# Side-chain swaps in an antibody Fv against a Bacillus WXG100 protein

The target was a WXG100 family type VII secretion target from Bacillus: MRQMYFNEEHIEAALGRLTNLIIDINKNQERVNDIYNLIQAGWSQNGAGKKAIEDLEYLRKELNHSVNEIETKKQRLRDDWELIKAVDRSYK

The starting Fv, with heavy and light chains each numbered sequentially: VH: QVQLVQSGAEVKKPGASVKVSCKAFGYFFTFYNIHWVRQAPGQGLEWVGWIDPDDDETRYAQKFQGRVTMTRDTSISTAYMELSRLRSDDTAVYYCARSFSNVLSRLNSWGQGTMVTVSS VL: DIQMTQSPSSVSASVGDRVTIACQASQYIDYYLNWYQQRPGKAPQLLIYAASHLASGVPSRFSGSGSGTDFTLTINSLQPEDFATYYCQQSYVLPFTFGGGTKLEIK

Modelled complex:
Amino acid sequence: MRQMYFNEEHIEAALGRLTNLIIDINKNQERVNDIYNLIQAGWSQNGAGKKAIEDLEYLRKELNHSVNEIETKKQRLRDDWELIKAVDRSYK
Amino acid sequence: QVQLVQSGAEVKKPGASVKVSCKAFGYFFTFYNIHWVRQAPGQGLEWVGWIDPDDDETRYAQKFQGRVTMTRDTSISTAYMELSRLRSDDTAVYYCARSFSNVLSRLNSWGQGTMVTVSS
Amino acid sequence: DIQMTQSPSSVSASVGDRVTIACQASQYIDYYLNWYQQRPGKAPQLLIYAASHLASGVPSRFSGSGSGTDFTLTINSLQPEDFATYYCQQSYVLPFTFGGGTKLEIK
Repeated sequence: MRQMYFNEEHIEAALGRLTNLIIDINKNQERVNDIYNLIQAGWSQNGAGKKAIEDLEYLRKELNHSVNEIETKKQRLRDDWELIKAVDRSYK
Repeated sequence: QVQLVQSGAEVKKPGASVKVSCKAFGYFFTFYNIHWVRQAPGQGLEWVGWIDPDDDETRYAQKFQGRVTMTRDTSISTAYMELSRLRSDDTAVYYCARSFSNVLSRLNSWGQGTMVTVSS
Repeated sequence: DIQMTQSPSSVSASVGDRVTIACQASQYIDYYLNWYQQRPGKAPQLLIYAASHLASGVPSRFSGSGSGTDFTLTINSLQPEDFATYYCQQSYVLPFTFGGGTKLEIK
């Protein structure tokens, strides 16, 4: 019984959910740019307005990093899964 | 509104260089990469390269390596592409376009294009 | 470099028709496939990213599908403004590469 280490349906579902997560985070980056435009149009570029813009820059950078990190881990999971399938086929 | 405005058309002789500018409006210039894509008359789209305006990192398609330089001036939200040792097959419309600096890279805003004509 | 092959190179259709455009990558590109529309004399515009996700403001008659190497763009109920050239583009590895284009013409 070699199946206790993996379930193909669950692994493929997890990879799919990671893809959806990446896309959702990326949509939030678009929303950050929309917020930037609103602040630029409605707020002076000194004092609190400048600080708000700086906070949005930080948030955008953090979201961007998260997209790339999650993709890296998703690719690692895909590579490990393909290796497991190849090993399983070789011990038939 | 996000807008990219490019410099005007150029006519050059073979062997010369051209520098095209791309001014960005409506977003934080350093939040996104700027790509350059060209289109010869009646032809398809060809990627030239990109610049990350935050840290000045660049990547060029191999066929342009050694002939293209991409730069930016963040104080005026402007990216530049300079192509040297021009030849007639460099005649094309050159577009700048904006993308995310991540794996979901897509060209979601484009400049109007700059026609570069190389003729003797 | 990853070669992107579009078919057909051109198609003639009537307003109201359904049109499907194919794009094939020479290597695995997961879901990193974008679609652009280019009207004559204009810059391209993003339609679809990540194979199937509509860009902001794009009408729902456009849809994309596929993963791996085989992708499709479908336009349901063609409108007069849809007559343009369509390009696929992979964003999986550098250099980014485009398909040769599909010109959609009105009958």

Every structure and outcome here came from computational prediction, not from measurement.

## Round 1: heavy R98K

Heavy R98K, in CDR-H3, left predicted binding unchanged. The arginine had only grazed target N33, and the lysine made no lasting contact, so this position seemed to contribute little directly. The starting design remained the current lead.

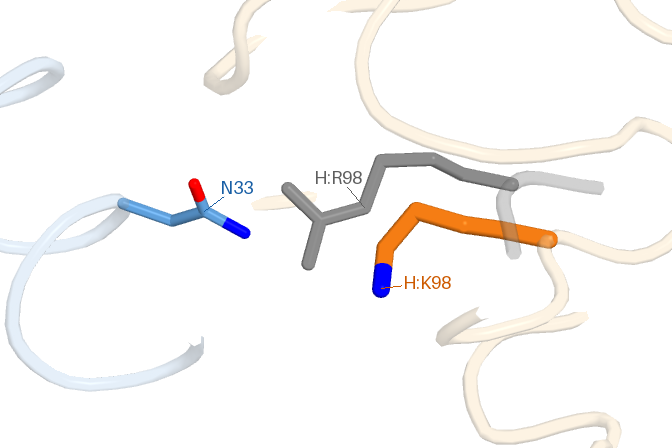
Heavy R98K beside target N33, with the old side chain gray, the new one orange and the target blue. Dashes in these pictures mark polar contacts in a single prediction; a bond that most other predictions lack is treated as absent in the text.

## Round 2: heavy L104Y

Heavy L104Y, also in CDR-H3, lowered predicted affinity and was dropped. The leucine had rested against I22, I23 and N26 on a target helix. Tyrosine may have been too bulky or polar for this largely hydrophobic patch, but the variant could not be placed reliably.

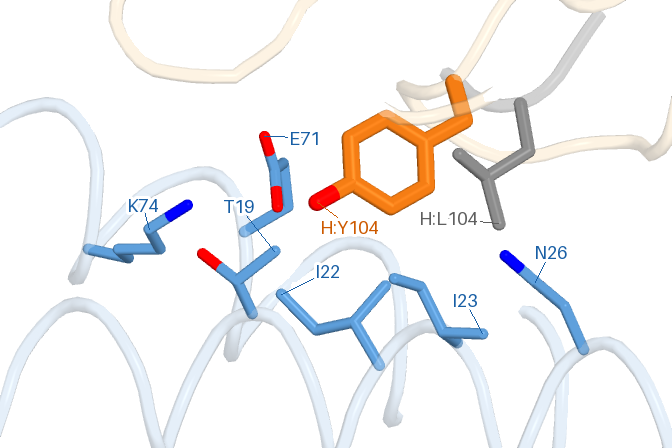
Heavy L104Y with target T19, I22, I23 and N26.

## Round 3: heavy F28M, F100K and R106G

With heavy F28M, F100K and R106G, the modelled interaction got weaker. In the current lead, heavy F28 had met target Y36 and I53, heavy F100 had covered target N26, Q29 and E30, and heavy R106 had bonded to target N26 and E30. The new pose was uncertain, and no single swap could be blamed.

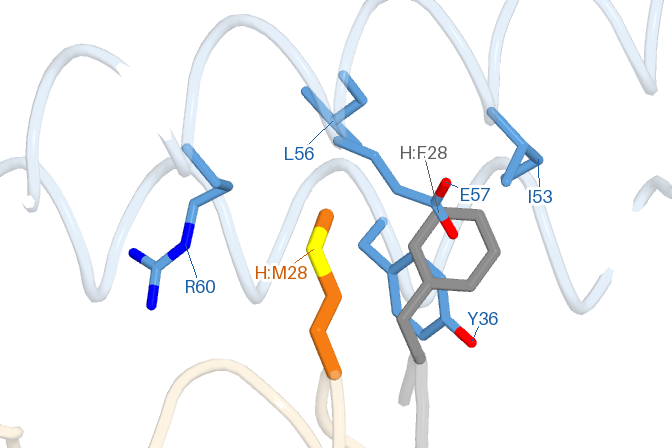
Heavy F28M with target Y36, I53 and E57.

## Round 4: heavy F31R, S101K and N102M

Heavy F31R, S101K and N102M together were predicted to be strongly deleterious. Heavy F31 had lain against target E57 and R60, while heavy S101 and N102 had hydrogen-bonded to target N64. Longer side chains may have disrupted that close polar fit, although no dependable pose emerged to show it.

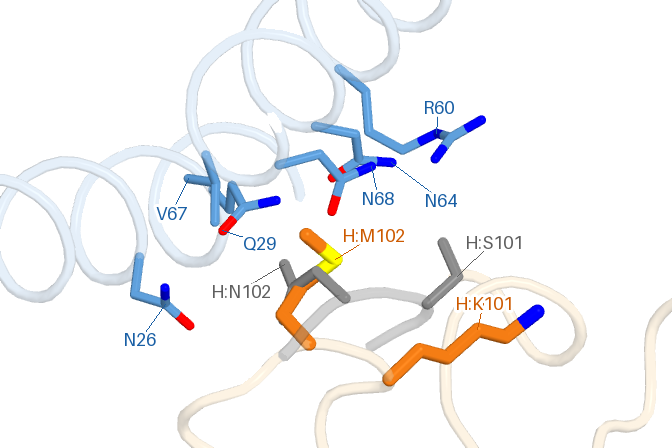
Heavy S101K and N102M with target Q29, N64 and V67.

## Round 5: heavy F28R and F100L, light Y31T

Heavy F28R and F100L with light Y31T made predicted binding much stronger, and this variant became the current lead. In CDR-H1, heavy R28 kept the packing against target Y36 and added a hydrogen bond to it, which phenylalanine's side chain could not offer. Heavy L100 covered target N26, Q29 and E30 as the larger ring had, while light T31 only brushed target T19, where the tyrosine had packed.

The pose also shifted, bringing heavy F31 onto target N33 and Y36 and letting heavy Y32 hydrogen-bond to target N33, at the cost of some backbone hydrogen bonds. The gain could not be assigned to any one swap.

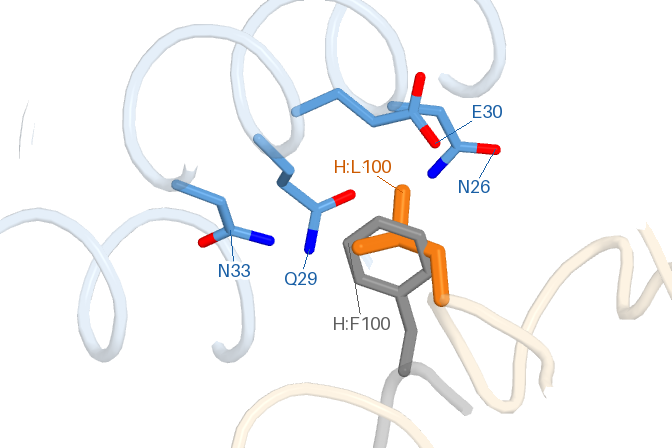
Heavy F100L with target N26, Q29, E30 and N33.

## Round 6: light Y32R

Light Y32R, in CDR-L1, sharply reduced predicted binding. The tyrosine had leaned on target E71 and hydrogen-bonded to both E71 and K74. A neutral hydroxyl probably suited these oppositely charged neighbours better than arginine, which could repel the lysine, but the variant's placement was unreliable.

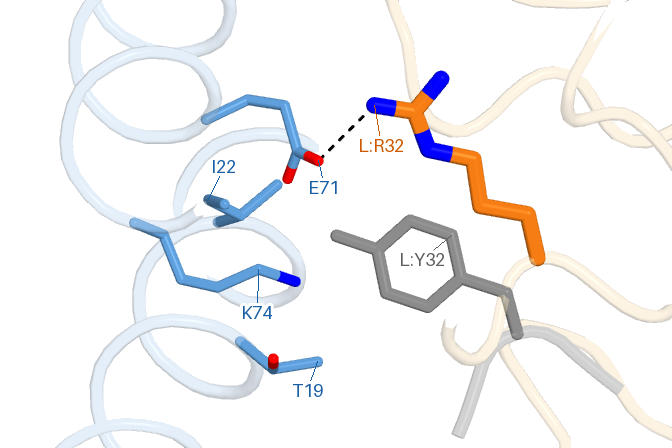
Light Y32R with target E71 and K74.

## Round 7: heavy L104K

After heavy L104K, predicted affinity was much lower. The leucine had nestled against target I22 and I23, whereas the lysine lay against target E71 and hydrogen-bonded to Q75. These polar contacts apparently could not replace the hydrophobic ones, consistent with round 2 in suggesting a preference for an aliphatic side chain.

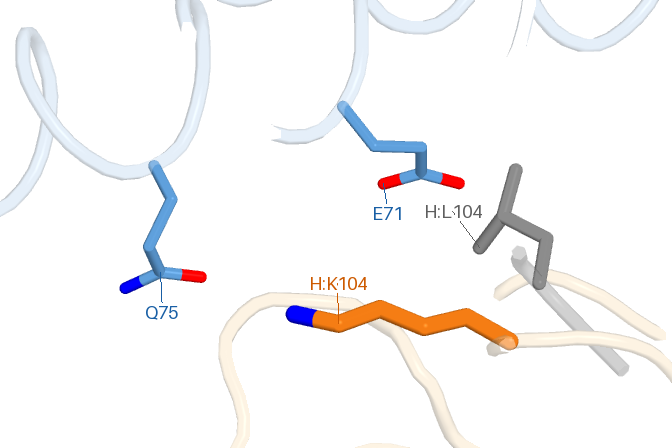
Heavy L104K with target E71 and Q75, the old binder overlaid on the new pose.

## Round 8: heavy L100H, V103P and R106L

Heavy L100H, V103P and R106L made the modelled interaction much weaker. The histidine gained a hydrogen bond to target E30 but left Q29, the proline lost valine's contact with target I22, and the leucine gave up arginine's hydrogen bond to target N26. Poorer coverage of this helix may have explained the combined loss.

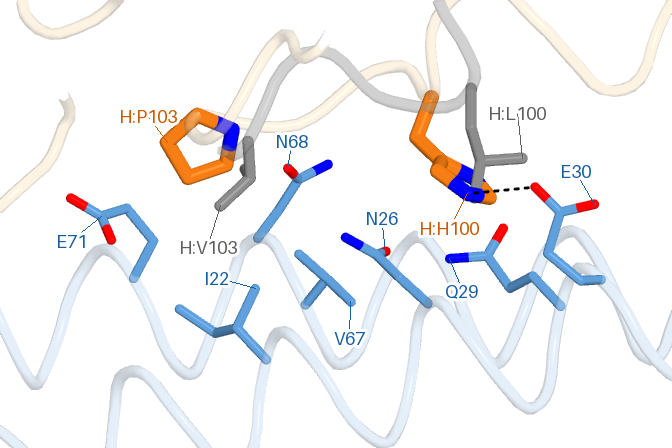
Heavy L100H and V103P with target I22, Q29, E30 and E71.

## Round 9: heavy V103P, light T31Y and Y32G

Combining heavy V103P with light T31Y and Y32G greatly reduced predicted binding. The proline kept target E71 but lost I22 and V67, and light Y31 only skimmed target T19 and R78. Glycine removed light Y32's bonds to target E71 and K74, a plausible cost given round 6, though not isolated here.

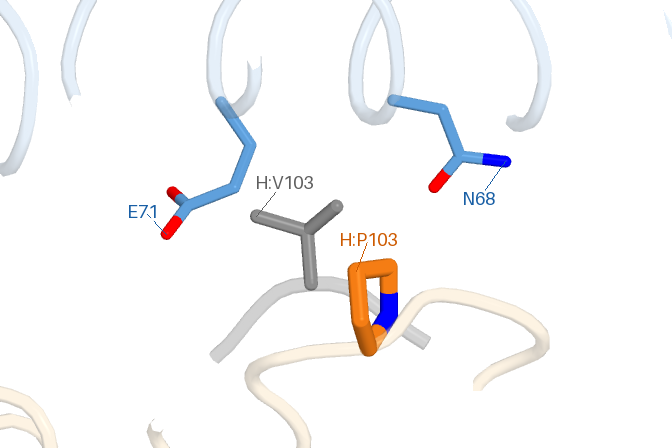
Heavy V103P with target N68 and E71, the old binder overlaid on the new pose.

## Round 10: heavy R28K and L100P, light D30Y

Heavy R28K and L100P with light D30Y were predicted to be deleterious. Heavy K28 lost the hydrogen bond to target Y36 but formed a salt bridge with E57. Heavy P100 gave up most of leucine's packing, and light Y30 exchanged a salt bridge with target K74 for contact with R78 and E82. The losses seemingly outweighed the gains.

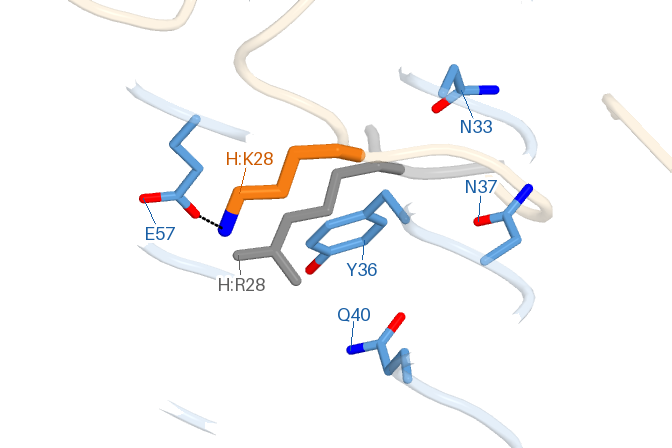
Heavy R28K with target N33, Y36 and E57.

## Round 11: light Y28Q

Light Y28Q, in CDR-L1, improved predicted binding and joined the current lead. The tyrosine had packed against and hydrogen-bonded to target R78. Glutamine kept that packing but bonded to target E82 instead, and light D30 gained a salt bridge with target R78. The slimmer amide may have let these charged residues pair more favorably.

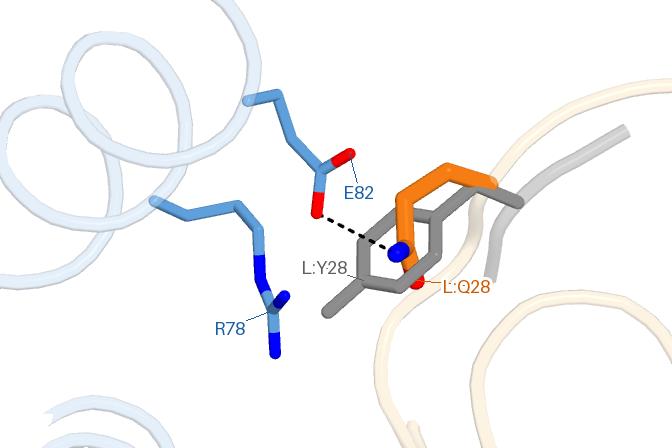
Light Y28Q with target R78 and E82.

## Round 12: heavy V103K and R106P, light T31Y

Heavy V103K and R106P with light T31Y were predicted to be neutral and were not retained. The lysine kept target E71 but lost I22 and V67, and the proline forfeited the hydrogen bond to target N26. Light Y31 settled against target G16 and T19. These changes either balanced or mattered little.

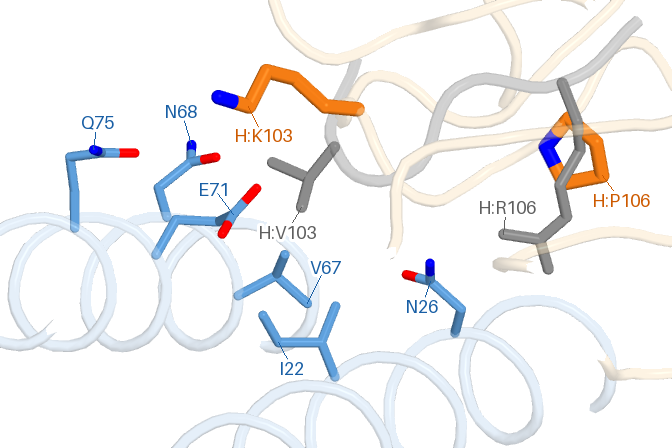
Heavy V103K and R106P with target I22, N26, V67 and E71.

## Round 13: heavy V103K, light Y32R and Y92Q

With heavy V103K and light Y32R and Y92Q, predicted binding was far weaker. Heavy K103 again kept only target E71. Light R32 formed a salt bridge with that glutamate but sat near the positive target K74, and light Q92, in CDR-L3, lost tyrosine's hydrogen bond and most of its contact with target Q75. Round 6 suggested that the arginine alone could account for such a drop.

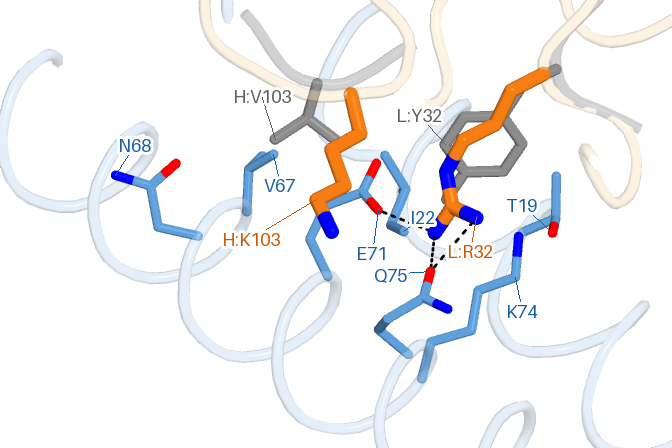
Light Y32R and heavy V103K with target E71, K74 and Q75.

## Round 14: heavy L100F and R106P, light Y32R

Heavy L100F and R106P plus light Y32R gave much lower predicted affinity. The replaced heavy residues had engaged the target helix around N26, and the light tyrosine had linked target E71 and K74. The new complex was too uncertain to interpret, though light Y32R was again a likely contributor.

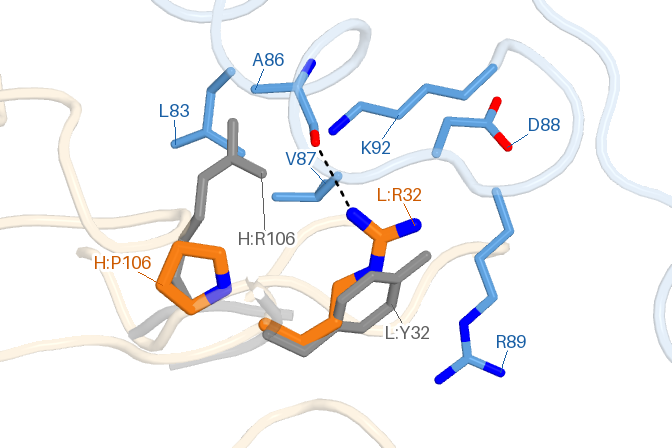
Light Y32R and heavy R106P with target L83, A86, V87 and D88, the old binder overlaid on the new pose.

## Round 15: heavy V103K

Heavy V103K on its own left predicted affinity about the same, and the current lead stood. Valine's packing against target I22 and V67 disappeared, while the lysine stayed against target E71 and added a backbone hydrogen bond to it. Those hydrophobic contacts therefore appeared replaceable.

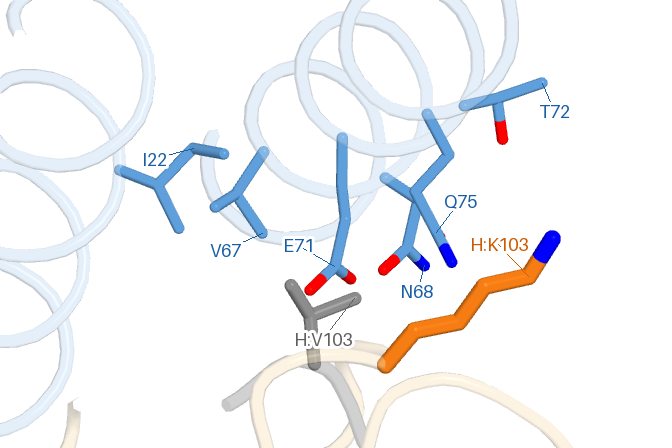
Heavy V103K with target I22, V67 and E71.

## Round 16: heavy V103P and R106P, light Y32R

Under heavy V103P and R106P with light Y32R, the modelled interaction got far weaker. Heavy P103 touched only target E71, and heavy P106 had no stable partner. Light R32 made a salt bridge with target E71 and a hydrogen bond to Q75, but lost the bond to K74. As in round 13, an attractive charge pair did not ensure a predicted gain.

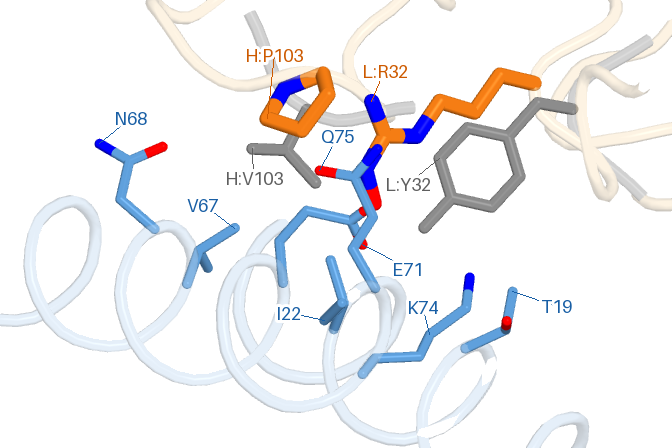
Light Y32R and heavy V103P with target E71, K74 and Q75.

## Round 17: heavy S101P, V103K and R106P

Heavy S101P, V103K and R106P were predicted to be beneficial, and all entered the current lead. Whereas the serine had only grazed target N26 and V67, heavy P101 pressed against target R60 and N64 and made a backbone hydrogen bond to N64. Heavy K103 scarcely reached target E71 and Q75, and heavy P106 lost the bond to target N26.

The latter two swaps had been part of a neutral set in round 12, which pointed toward heavy P101, perhaps through packing or a stiffer loop. It was never tested alone, however.

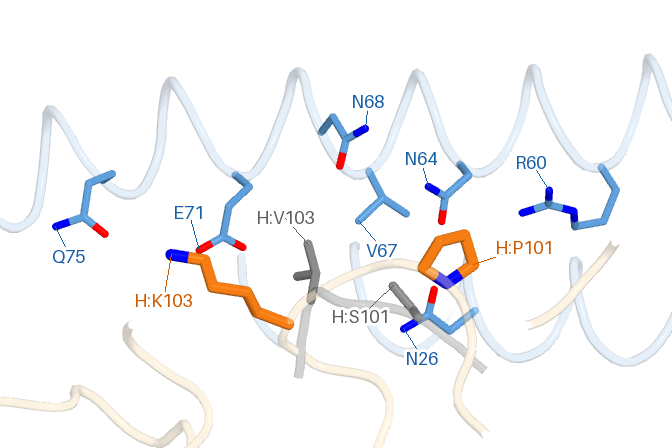
Heavy S101P and V103K with target R60, N64, E71 and Q75.

## Round 18: heavy N108F

Heavy N108F, in CDR-H3, left predicted binding unchanged and was not kept. The ring lay against target E30, which the asparagine had hardly reached, but heavy L100 lost its own contact there. One contact may simply have replaced another.

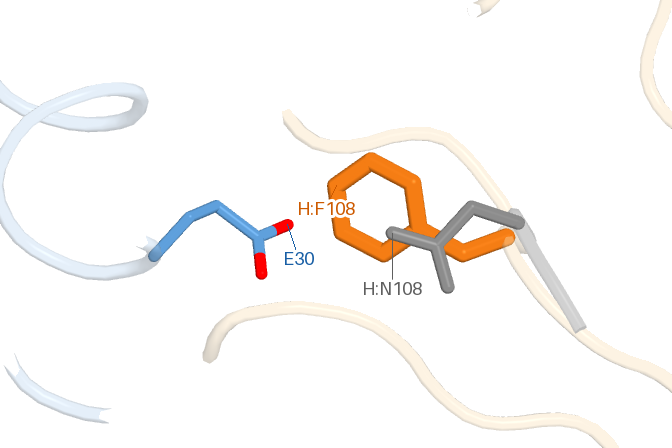
Heavy N108F beside target E30.

## The final design and what the predictions favor

The round 17 variant ranked best, with predicted binding much stronger than at the start. It carried heavy F28R, F100L, S101P, V103K and R106P, and light Y28Q and Y31T.

Its sequence: VH: QVQLVQSGAEVKKPGASVKVSCKAFGYRFTFYNIHWVRQAPGQGLEWVGWIDPDDDETRYAQKFQGRVTMTRDTSISTAYMELSRLRSDDTAVYYCARSLPNKLSPLNSWGQGTMVTVSS VL: DIQMTQSPSSVSASVGDRVTIACQASQQIDTYLNWYQQRPGKAPQLLIYAASHLASGVPSRFSGSGSGTDFTLTINSLQPEDFATYYCQQSYVLPFTFGGGTKLEIK

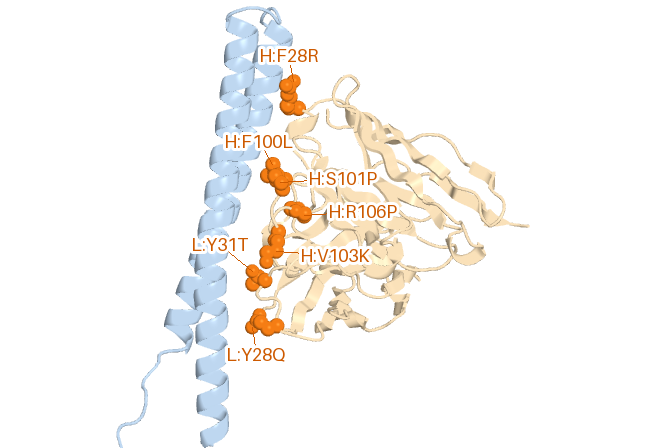
The final complex, with the target pale blue, the binder pale orange and side chains that differ from the start as orange spheres.

On the heavy chain, the predictions favor an aliphatic residue at 104 against the target patch around I22. The best design also had leucine at 100 across target N26, Q29 and E30, and proline at 101 and asparagine at 102 by target N64. In CDR-H1, arginine at 28 engaged target Y36 and E57, while the aromatic F31 and Y32 covered the area around target N33. The choices at heavy 28, 100 and 101 were supported only in combination.

On the light chain, they favor polar groups matched to a charged helix: tyrosine at 32 for target E71 and K74, and glutamine at 28 for target R78 and E82. With less direct support, they also favor aspartate at 30 for target K74 and R78, and tyrosine at 92 for target Q75.

They tolerate lysine at heavy 98 or 103 and phenylalanine at heavy 108, but argue against lysine or tyrosine at heavy 104 and arginine at light 32. Proline at heavy 103 also deserves caution, since every combination containing it had much weaker predicted binding.